Substitutions in a minibinder against a helix-hairpin-helix protein

The binder covers a surface made of a short helical stretch and the loops on either side of it, in a helix-hairpin-helix domain-containing protein from Ideonella livida. Proline, tryptophan and methionine give this surface a nonpolar patch, bordered by glutamates and an arginine. All structures here are predictions, and every change in binding is a computational model's assessment of a predicted interface, not a measurement.

The target sequence is: MAQGAPAASATLPAGDAPPRPPWHIDVNRASQAELEMVRGIGPQLSERILQARAAGPFRDWSDLVVRVPGLGPHTARRLSAAGLRLDGQPLAPAGETAPSAGGAPSQPKNRSTS

The 93-residue starting binder is: MLEELERIKEEFLRTLDFEKFRRKSVRFLRDVRREAKRNASSSETRRIKEELRRVFREMFFSILDEVNLSDEEEIRLHLAFKSIYKELEKLPQ

Predicted starting complex, target first:
């Protein structure tokens, strides 16, 4: 083995990963093992995702980032590119994710132009 | 235990028979579960389950890296692994 699978590593090297798999994994529905099919989700991260999900499904990507320790905005971008979805939605294009319309801050800049 | 999985992987790499790979992997897991019920403590069963999850995850990415699969074949591999993981989760924690 040139690269032994490291025990319980939270991430795989992402440098040689293909751009996008033709399949997607939904963070609100996937089992632990299915989550781990996403490059970058190892056993520790998948466990944390499931622990957070036990308190209720994730509402949006910002909610996922806030509720899952070790899953920050940079990691969320990589995981979305690697096939992770949230209720069928990829992470919004680079930039801030728009909050839900209800009660959202009145910051007008969340509508990035095309 | 791990020798059997290596043989299953090697056969798959030679044949690209997704259904046979799925079936043999699921049978392997059923055999492990039966043996654990007979001989293993709950802590040992948890360790075995975690090890197998790691091994199958490594196998999944190893196949993706070693074989140039079409999109359709990647979907078939993904579905085979979903089935395998469903069987794996039947091991008690």
């Amino acid at each position: 083995m040139a690269q032994g699978a490291p025990a319980a590593s939270a991430t795989l090297p992402a440098g040689d990963a293909p751009p996008r798999p033709p399949w997607h994994i939904d963070v609100n529905r996937a089992s632990q093992a299915e989550l781990e099919m996403v490059r970058g989700i190892g056993p520790q991260l998948s466990e944390r995702i499931l622990q957070a999900r036990a308190a209720g499904p994730f509402r949006d990507w910002s909610d996922l980032v806030v509720r899952v320790p070790g899953l920050g905005p940079h990691t969320a971008r990589r995981l979305s590119a690697a096939g992770l979805r949230l209720d069928g939605q990829p992470l919004a294009p680079a930039g801030e994710t728009a909050p839900s319309a209800g009660g959202a801050p009145s910051q007008p800049k969340n509508r990035s132009t095309s | 235990m791990l020798e059997e999985l290596e043989r299953i992987k090697e056969e798959f790499l030679r044949t690209l028979d997704f259904e046979k790979f799925r079936r043999k992997s699921v049978r392997f897991l059923r055999d492990v579960r039966r043996e654990a019920k007979r001989n293993a403590s709950s802590s040992e069963t948890r360790r075995i389950k975690e090890e197998l999850r790691r091994v199958f995850r490594e196998m999944f990415f190893s196949i993706l890296d070693e074989v140039n699969l079409s999109d359709e074949e990647e979907i078939r591999l993904h579905l085979a692994f979903k089935s395998i993981y469903k069987e794996l989760e039947k091991l008690p924690q």

The binder uses its third and fourth helices. The third runs past target Gln32, Glu36, Met37 and Arg39, where binder Asp65 makes a salt bridge. The fourth reaches from target Pro22 and Trp23 to Ala33 and Glu34. Each step is compared with the parent sequence, meaning the best design so far.

The first step changes binder Phe61 to Tyr and Ile75 to Met. Phe61 lies against target Met37 and Arg39, and Ile75 against target Pro22. The variant is predicted to bind far worse and is dropped. Met75 still meets the proline, but Tyr61 trades its packing for a hydrogen bond to the target's Glu36 backbone, and binder Arg57 loses its bond to the target's Ile41 backbone. The added hydroxyl may pull the ring out of place, although the two substitutions are not tested separately.

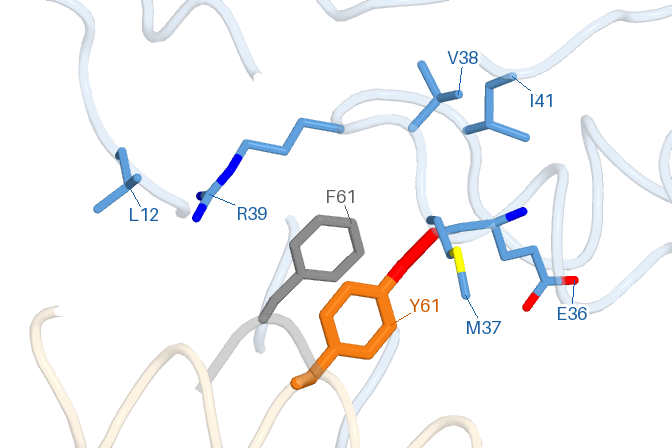
Phe61 to Tyr near target Glu36, Met37 and Arg39, with the old side chain gray, the new one orange and target residues blue. These views use one predicted model apiece and draw its polar contacts as dashes; only those that persist from model to model count as bonds in the text.

Next, binder Glu58, which has no lasting contact with the target, goes to Lys, and Phe61 to Ala. Predicted affinity decreases sharply, and the parent stays. The model cannot place this binder reliably. Removing the ring that covers target Met37 and Arg39 is the likelier cause, but the charge reversal may contribute.

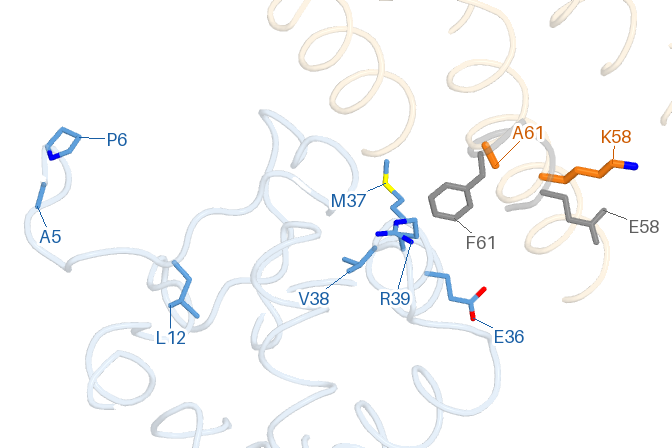
Phe61 to Ala and Glu58 to Lys, with target Glu36, Met37 and Arg39.

Binder Arg54 to Gly and Glu58 to Asp alter two third-helix residues that do not engage the target. The pair is predicted to be neutral and is not kept. Neither new residue makes a contact, which probably explains why even a glycine, usually costly in a helix, is tolerated.

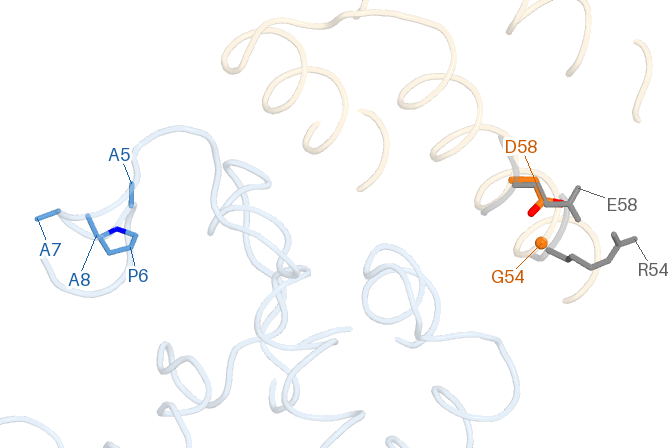
Arg54 to Gly and Glu58 to Asp, near target residues Ala5 to Ala8.

Binder Phe61 to His replaces the ring over target Met37 and Arg39, with nothing else changed. This substitution is expected to enhance affinity, and it enters the parent sequence. His61 keeps both packing contacts and adds a hydrogen bond to the target's Glu36 backbone, although binder Arg57 gives up its backbone bonds to target Glu36 and Ile41. A compact, polar ring seems able to pack and hydrogen-bond at once, which the longer tyrosine does not manage.

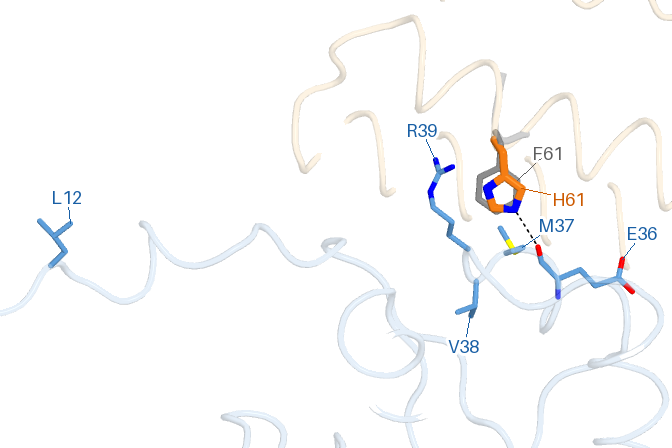
Phe61 to His, beside target Glu36, Met37 and Arg39.

Binder Lys82 to Glu reverses the charge of a residue that now only grazes target Glu34. The result is expected to be a weaker binder, so lysine stays. Glu82 puts a carboxylate near that of Glu34, and the repulsion presumably outweighs a new contact between binder Glu89 and target Ser31.

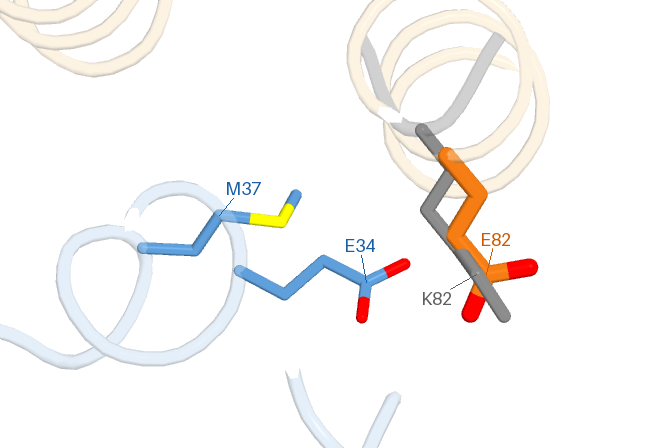
Lys82 to Glu, with target Glu34 and Met37.

The next step combines binder His61 to Asn with Leu64 to Glu. His61 has its packing and backbone bond, while Leu64 just brushes target Trp23 and Arg39. The combination is predicted to be strongly deleterious and is set aside. No dependable complex emerges. Asparagine can hydrogen-bond but has no ring, and glutamate brings a charge beside the tryptophan, so either could be responsible.

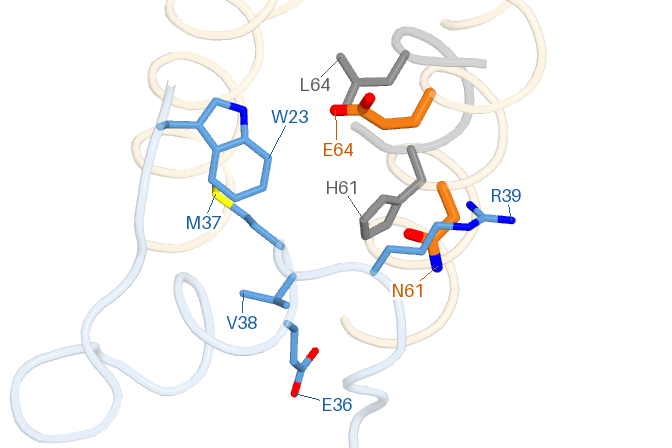
His61 to Asn and Leu64 to Glu, with target Trp23, Glu36, Met37 and Arg39.

Binder Leu64 to Ala comes with Phe81 to Asp. Both old residues touch the target lightly, Leu64 at Trp23 and Arg39, and Phe81 at Met37. The variant is predicted to bind much worse and is discarded. Its position on the target is uncertain. Such slight contacts hardly explain the loss, but these nonpolar side chains may also hold the binder's helices together.

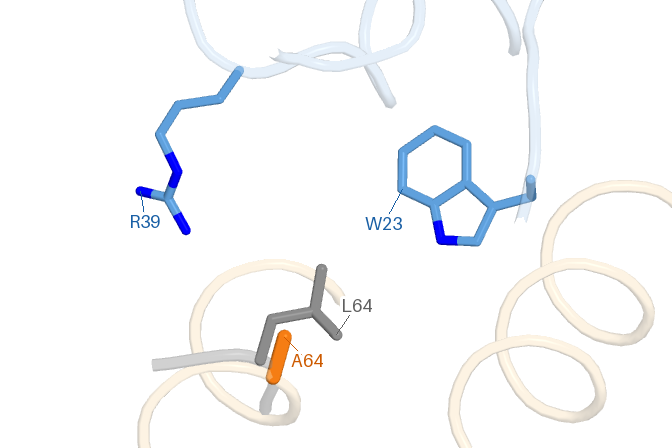
Leu64 to Ala near target Trp23 and Arg39, with the variant overlaid on the earlier design's pose.

Binder Phe81 to Ala and Lys82 to Leu change neighbours at the margins of target Met37 and Glu34, respectively. They are expected to reduce affinity greatly, and neither is retained. Ala81 does contact Met37, and Leu82 contacts Glu34, but binder Phe60 loses target Trp23 and Met37, and binder His61 no longer packs against Met37. Perhaps the binder tilts into the space left by Phe81, lifting its third helix.

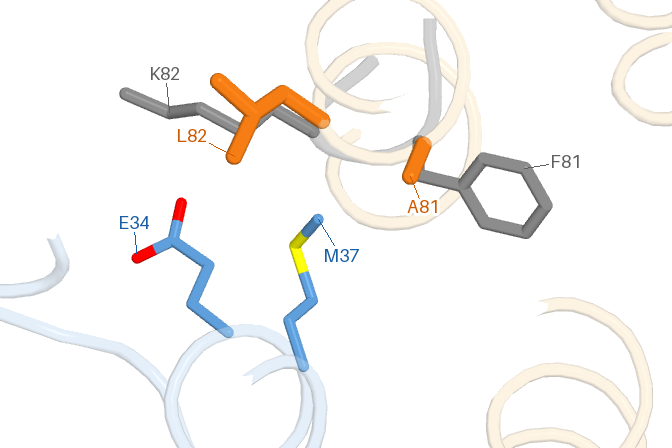
Phe81 to Ala and Lys82 to Leu, with target Glu34 and Met37.

In the third helix, binder Arg57 goes to Asp and Phe60 to Gly. The arginine rests against target Glu36, and the phenylalanine spans target Trp23 and Met37. Predicted affinity decreases steeply, leaving the parent unchanged. The model finds no convincing placement. Both substitutions look costly, since one sets an acid beside an acid and the other removes a central ring while loosening the helix.

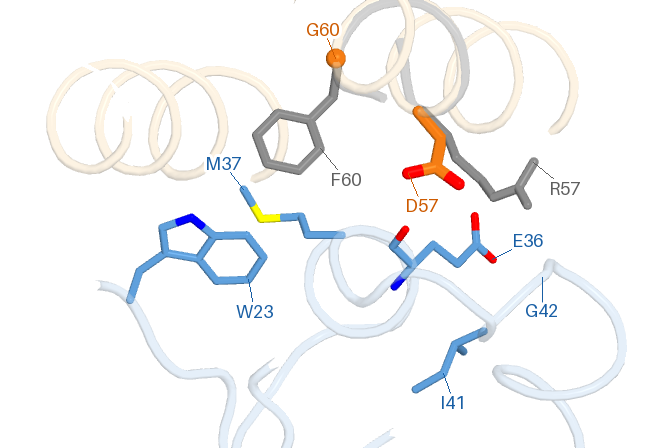
Arg57 to Asp and Phe60 to Gly, overlaid on the earlier design's pose, with target Trp23, Glu36 and Met37.

Binder Arg53 to Ala is paired with His78 to Asp. Arg53 lies along target Gln32, Ala33 and Glu36, and His78 sits against target Trp23 and Met37. This is expected to be a far weaker binder and is not pursued. It has no well-defined bound arrangement. A carboxylate facing the nonpolar patch would be expensive to bury, though losing the arginine's long side chain could matter too.

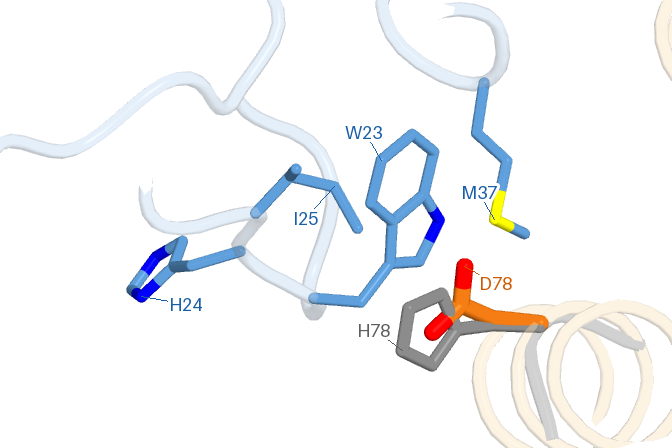
His78 to Asp, overlaid on the earlier design's pose, with target Trp23, His24, Ile25 and Met37.

Binder Phe60 to Tyr and Ile75 to Trp enlarge the residue over target Trp23 and Met37 and the one on target Pro22. The pair is predicted to be highly deleterious, and the parent stands. The docking becomes unreliable. There may be no room for the indole, or no partner for a buried tyrosine hydroxyl.

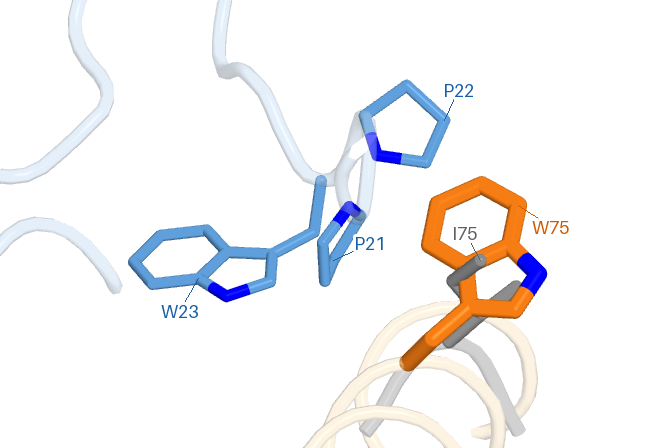
Ile75 to Trp, with target Pro21, Pro22 and Trp23.

Binder Ile75 to Met returns, now with Tyr85 to Val. Ile75 contacts target Pro22, while Tyr85 covers target Ala33, Glu34 and Met37. This design is predicted to bind better, and both substitutions carry forward. Met75 reaches target Trp23 as well as Pro22, and Val85 touches only Ala33. Binder Glu74, His78 and Phe81 gain packing against target Trp23, Ile25 and Met37, respectively, while binder His61 loses its bond to the Glu36 backbone. A smaller residue at one end and a flexible one at the other may let the fourth helix settle closer. Methionine's presence here also points to Tyr61 as the likelier problem in the first step.

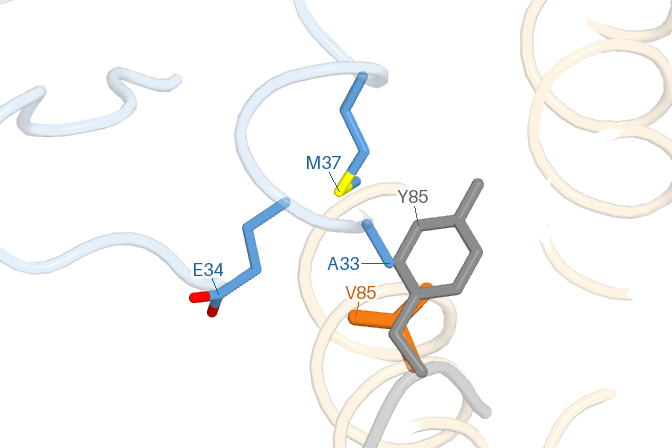
Tyr85 to Val, with target Ala33, Glu34 and Met37.

Binder Asp71 to Met and Met75 to Leu follow. Both old residues contact target Pro22, and Met75 also meets target Trp23. Together the substitutions are expected to reduce affinity, so they are left out. Met71 and Leu75 only skim those same partners. Fit apparently matters more here than added hydrophobicity.

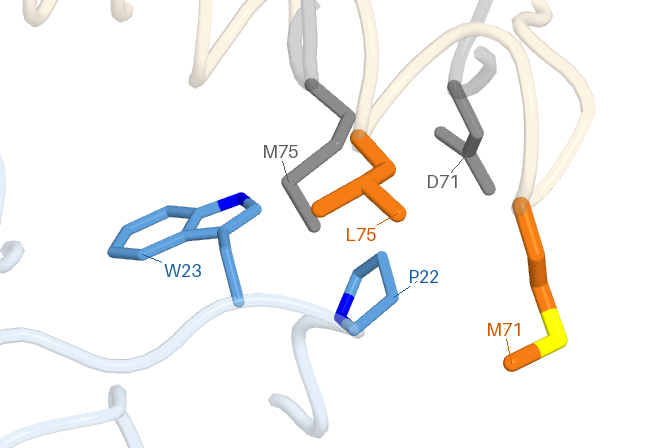
Asp71 to Met and Met75 to Leu, with target Pro22 and Trp23.

Another step takes binder His61 to Val and His78 to Ser. His61 now hydrogen-bonds to the target's Met37 backbone and packs against Met37 and Arg39, while His78 touches target Trp23, Ile25 and Met37. The variant is predicted to bind far worse and is dropped. The model settles on no trustworthy complex. Valine offers neither a ring nor a side-chain hydrogen bond, and serine is polar and a poor helix former, so the cause remains open.

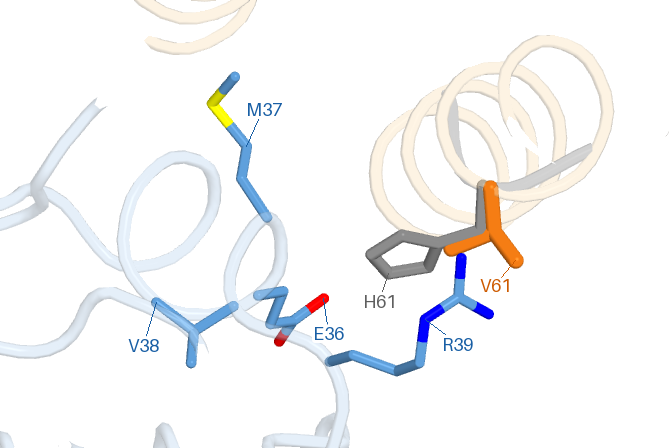
His61 to Val, overlaid on the earlier design's pose, with target Glu36, Met37, Val38 and Arg39.

Binder Phe21 to Leu accompanies His78 to Ala. Phe21 is in the second helix, out of contact with the target, whereas His78 meets target Trp23, Ile25 and Met37. Predicted affinity increases, and this becomes the parent sequence. Ala78 retains only Trp23, but binder Lys82 gains a hydrogen bond to the target's His24 backbone, and binder Val85 reaches target Glu34. A small, nonpolar, helix-favoring residue may allow a closer approach without the polarity of aspartate or serine. Leu21 makes no target contact, though it could help indirectly.

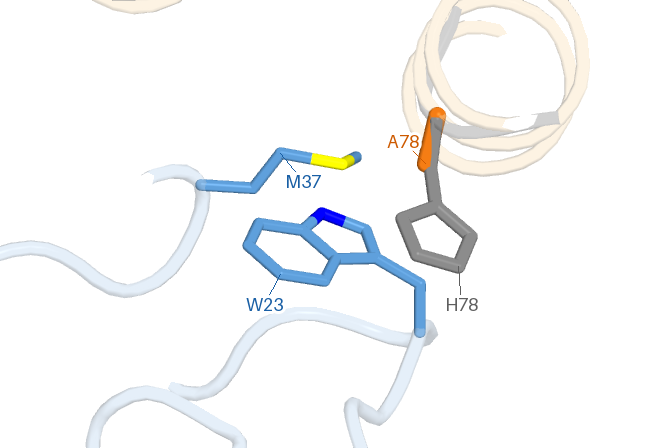
His78 to Ala near target Trp23 and Met37, with the old binder overlaid on the new pose.

Binder Arg27 to Lys changes another second-helix residue away from the interface. It is predicted to be neutral, and arginine is retained. Lysine preserves the charge and likewise makes no contact.

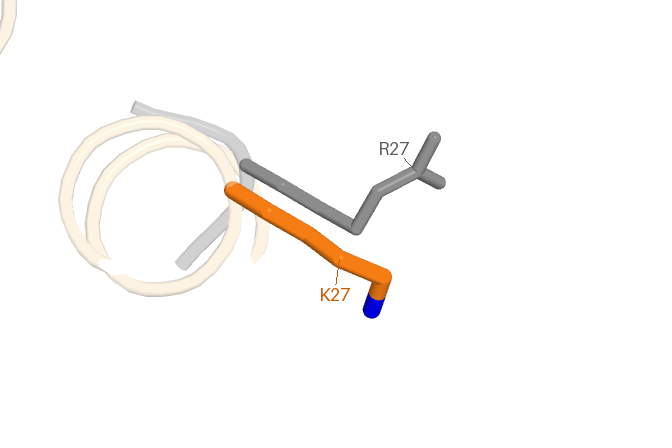
Arg27 to Lys, with no target residue close enough to be drawn.

Binder Arg53 then goes to Pro and Phe81 to Leu. Arg53 runs along target Gln32, Ala33 and Glu36, and Phe81 rests against target Met37. The outcome is expected to be a much weaker binder, and the parent is kept. No reliable binding mode is found. Proline probably disrupts the third helix, and leucine may fill the ring's space poorly.

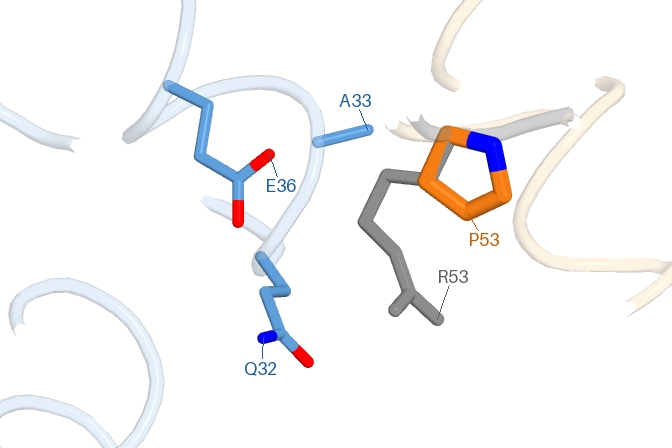
Arg53 to Pro, overlaid on the earlier design's pose, with target Gln32, Ala33 and Glu36.

Binder Met75 to Thr is combined with Arg76 to Leu. Met75 contacts target Pro22 and Trp23, and Arg76 has no regular partner on the target. Predicted affinity is essentially unchanged, and the parent remains. Thr75 only grazes Pro22, and Leu76 makes no contact. The contacts do not explain this tolerance, but it cautions against calling methionine essential.

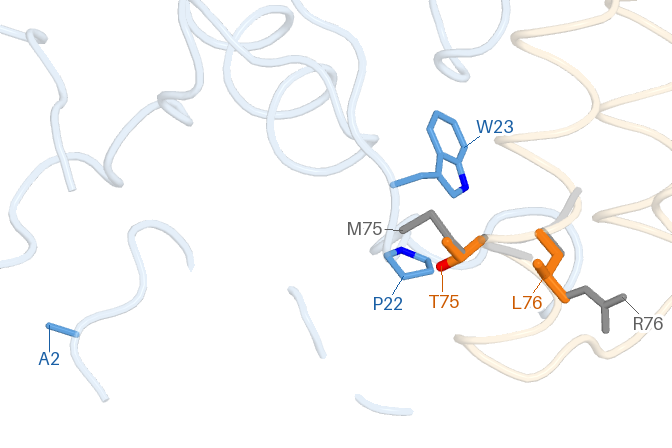
Met75 to Thr and Arg76 to Leu, with target Pro22 and Trp23.

Binder Arg57 to Tyr comes with Leu69 to Tyr. Arg57 now both packs against target Glu36 and forms a salt bridge with it, while Leu69 sits in a loop clear of the target. These substitutions are expected to reduce affinity sharply and are not adopted. Tyr57 keeps the packing without the salt bridge, and Tyr69 brushes target Arg20. The missing charge pair is a plausible cause, although the loop substitution could also disturb the binder.

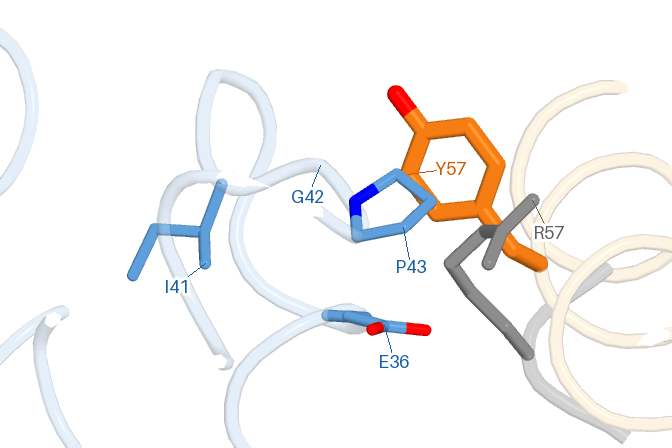
Arg57 to Tyr, with target Glu36, Ile41, Gly42 and Pro43.

The best design overall carries Phe21 to Leu, Phe61 to His, Ile75 to Met, His78 to Ala and Tyr85 to Val. It is predicted to bind far better than the starting design, with a confidently modelled interface.

Its sequence is: MLEELERIKEEFLRTLDFEKLRRKSVRFLRDVRREAKRNASSSETRRIKEELRRVFREMFHSILDEVNLSDEEEMRLALAFKSIVKELEKLPQ

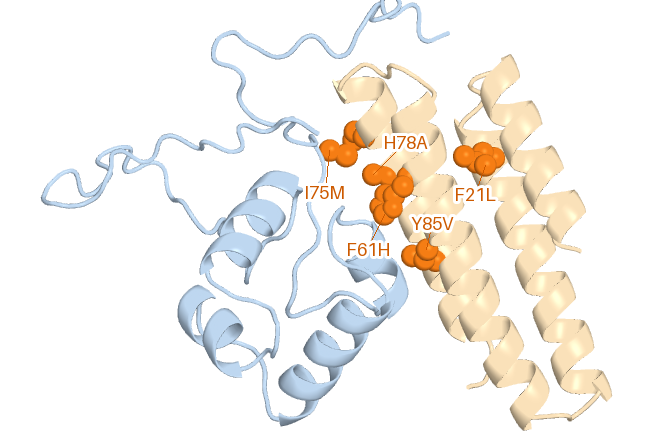
The final complex, with the target pale blue, the binder pale orange and the side chains that differ from the start as orange spheres.

Against this target, the predictions favor nonpolar cover for its Trp23 and Met37, supplied by binder Phe60 and Phe81, and a compact ring that can hydrogen-bond at binder position 61. Histidine there reaches the target's Met37 backbone and lies against its Arg39, and it is the only improvement traced to a single substitution. Along the fourth helix, the favored designs have small nonpolar residues at binder positions 78 and 85, facing target Trp23 and Ala33. Binder Asp71, Glu74 and Met75 surround target Pro22, with Glu74 also hydrogen-bonding to Trp23, and position 75 allows some variation.

At the rim, the predictions favor long basic side chains near the target's glutamates, namely binder Arg53 and Arg57 by Glu36, and binder Lys82, which also bonds to the target's His24 backbone. Binder Asp65 pairs with target Arg39, and binder Glu89 meets target Ser31 and Ala33, though neither is varied. The clearest thing to avoid is an acid at binder position 82, beside target Glu34. On the less certain evidence of paired substitutions, the predictions also disfavor acids facing the nonpolar patch, loss of the rings at binder positions 60, 61 and 81, larger aromatics at 60, 61 and 75, and glycine or proline on the binding face of the third helix.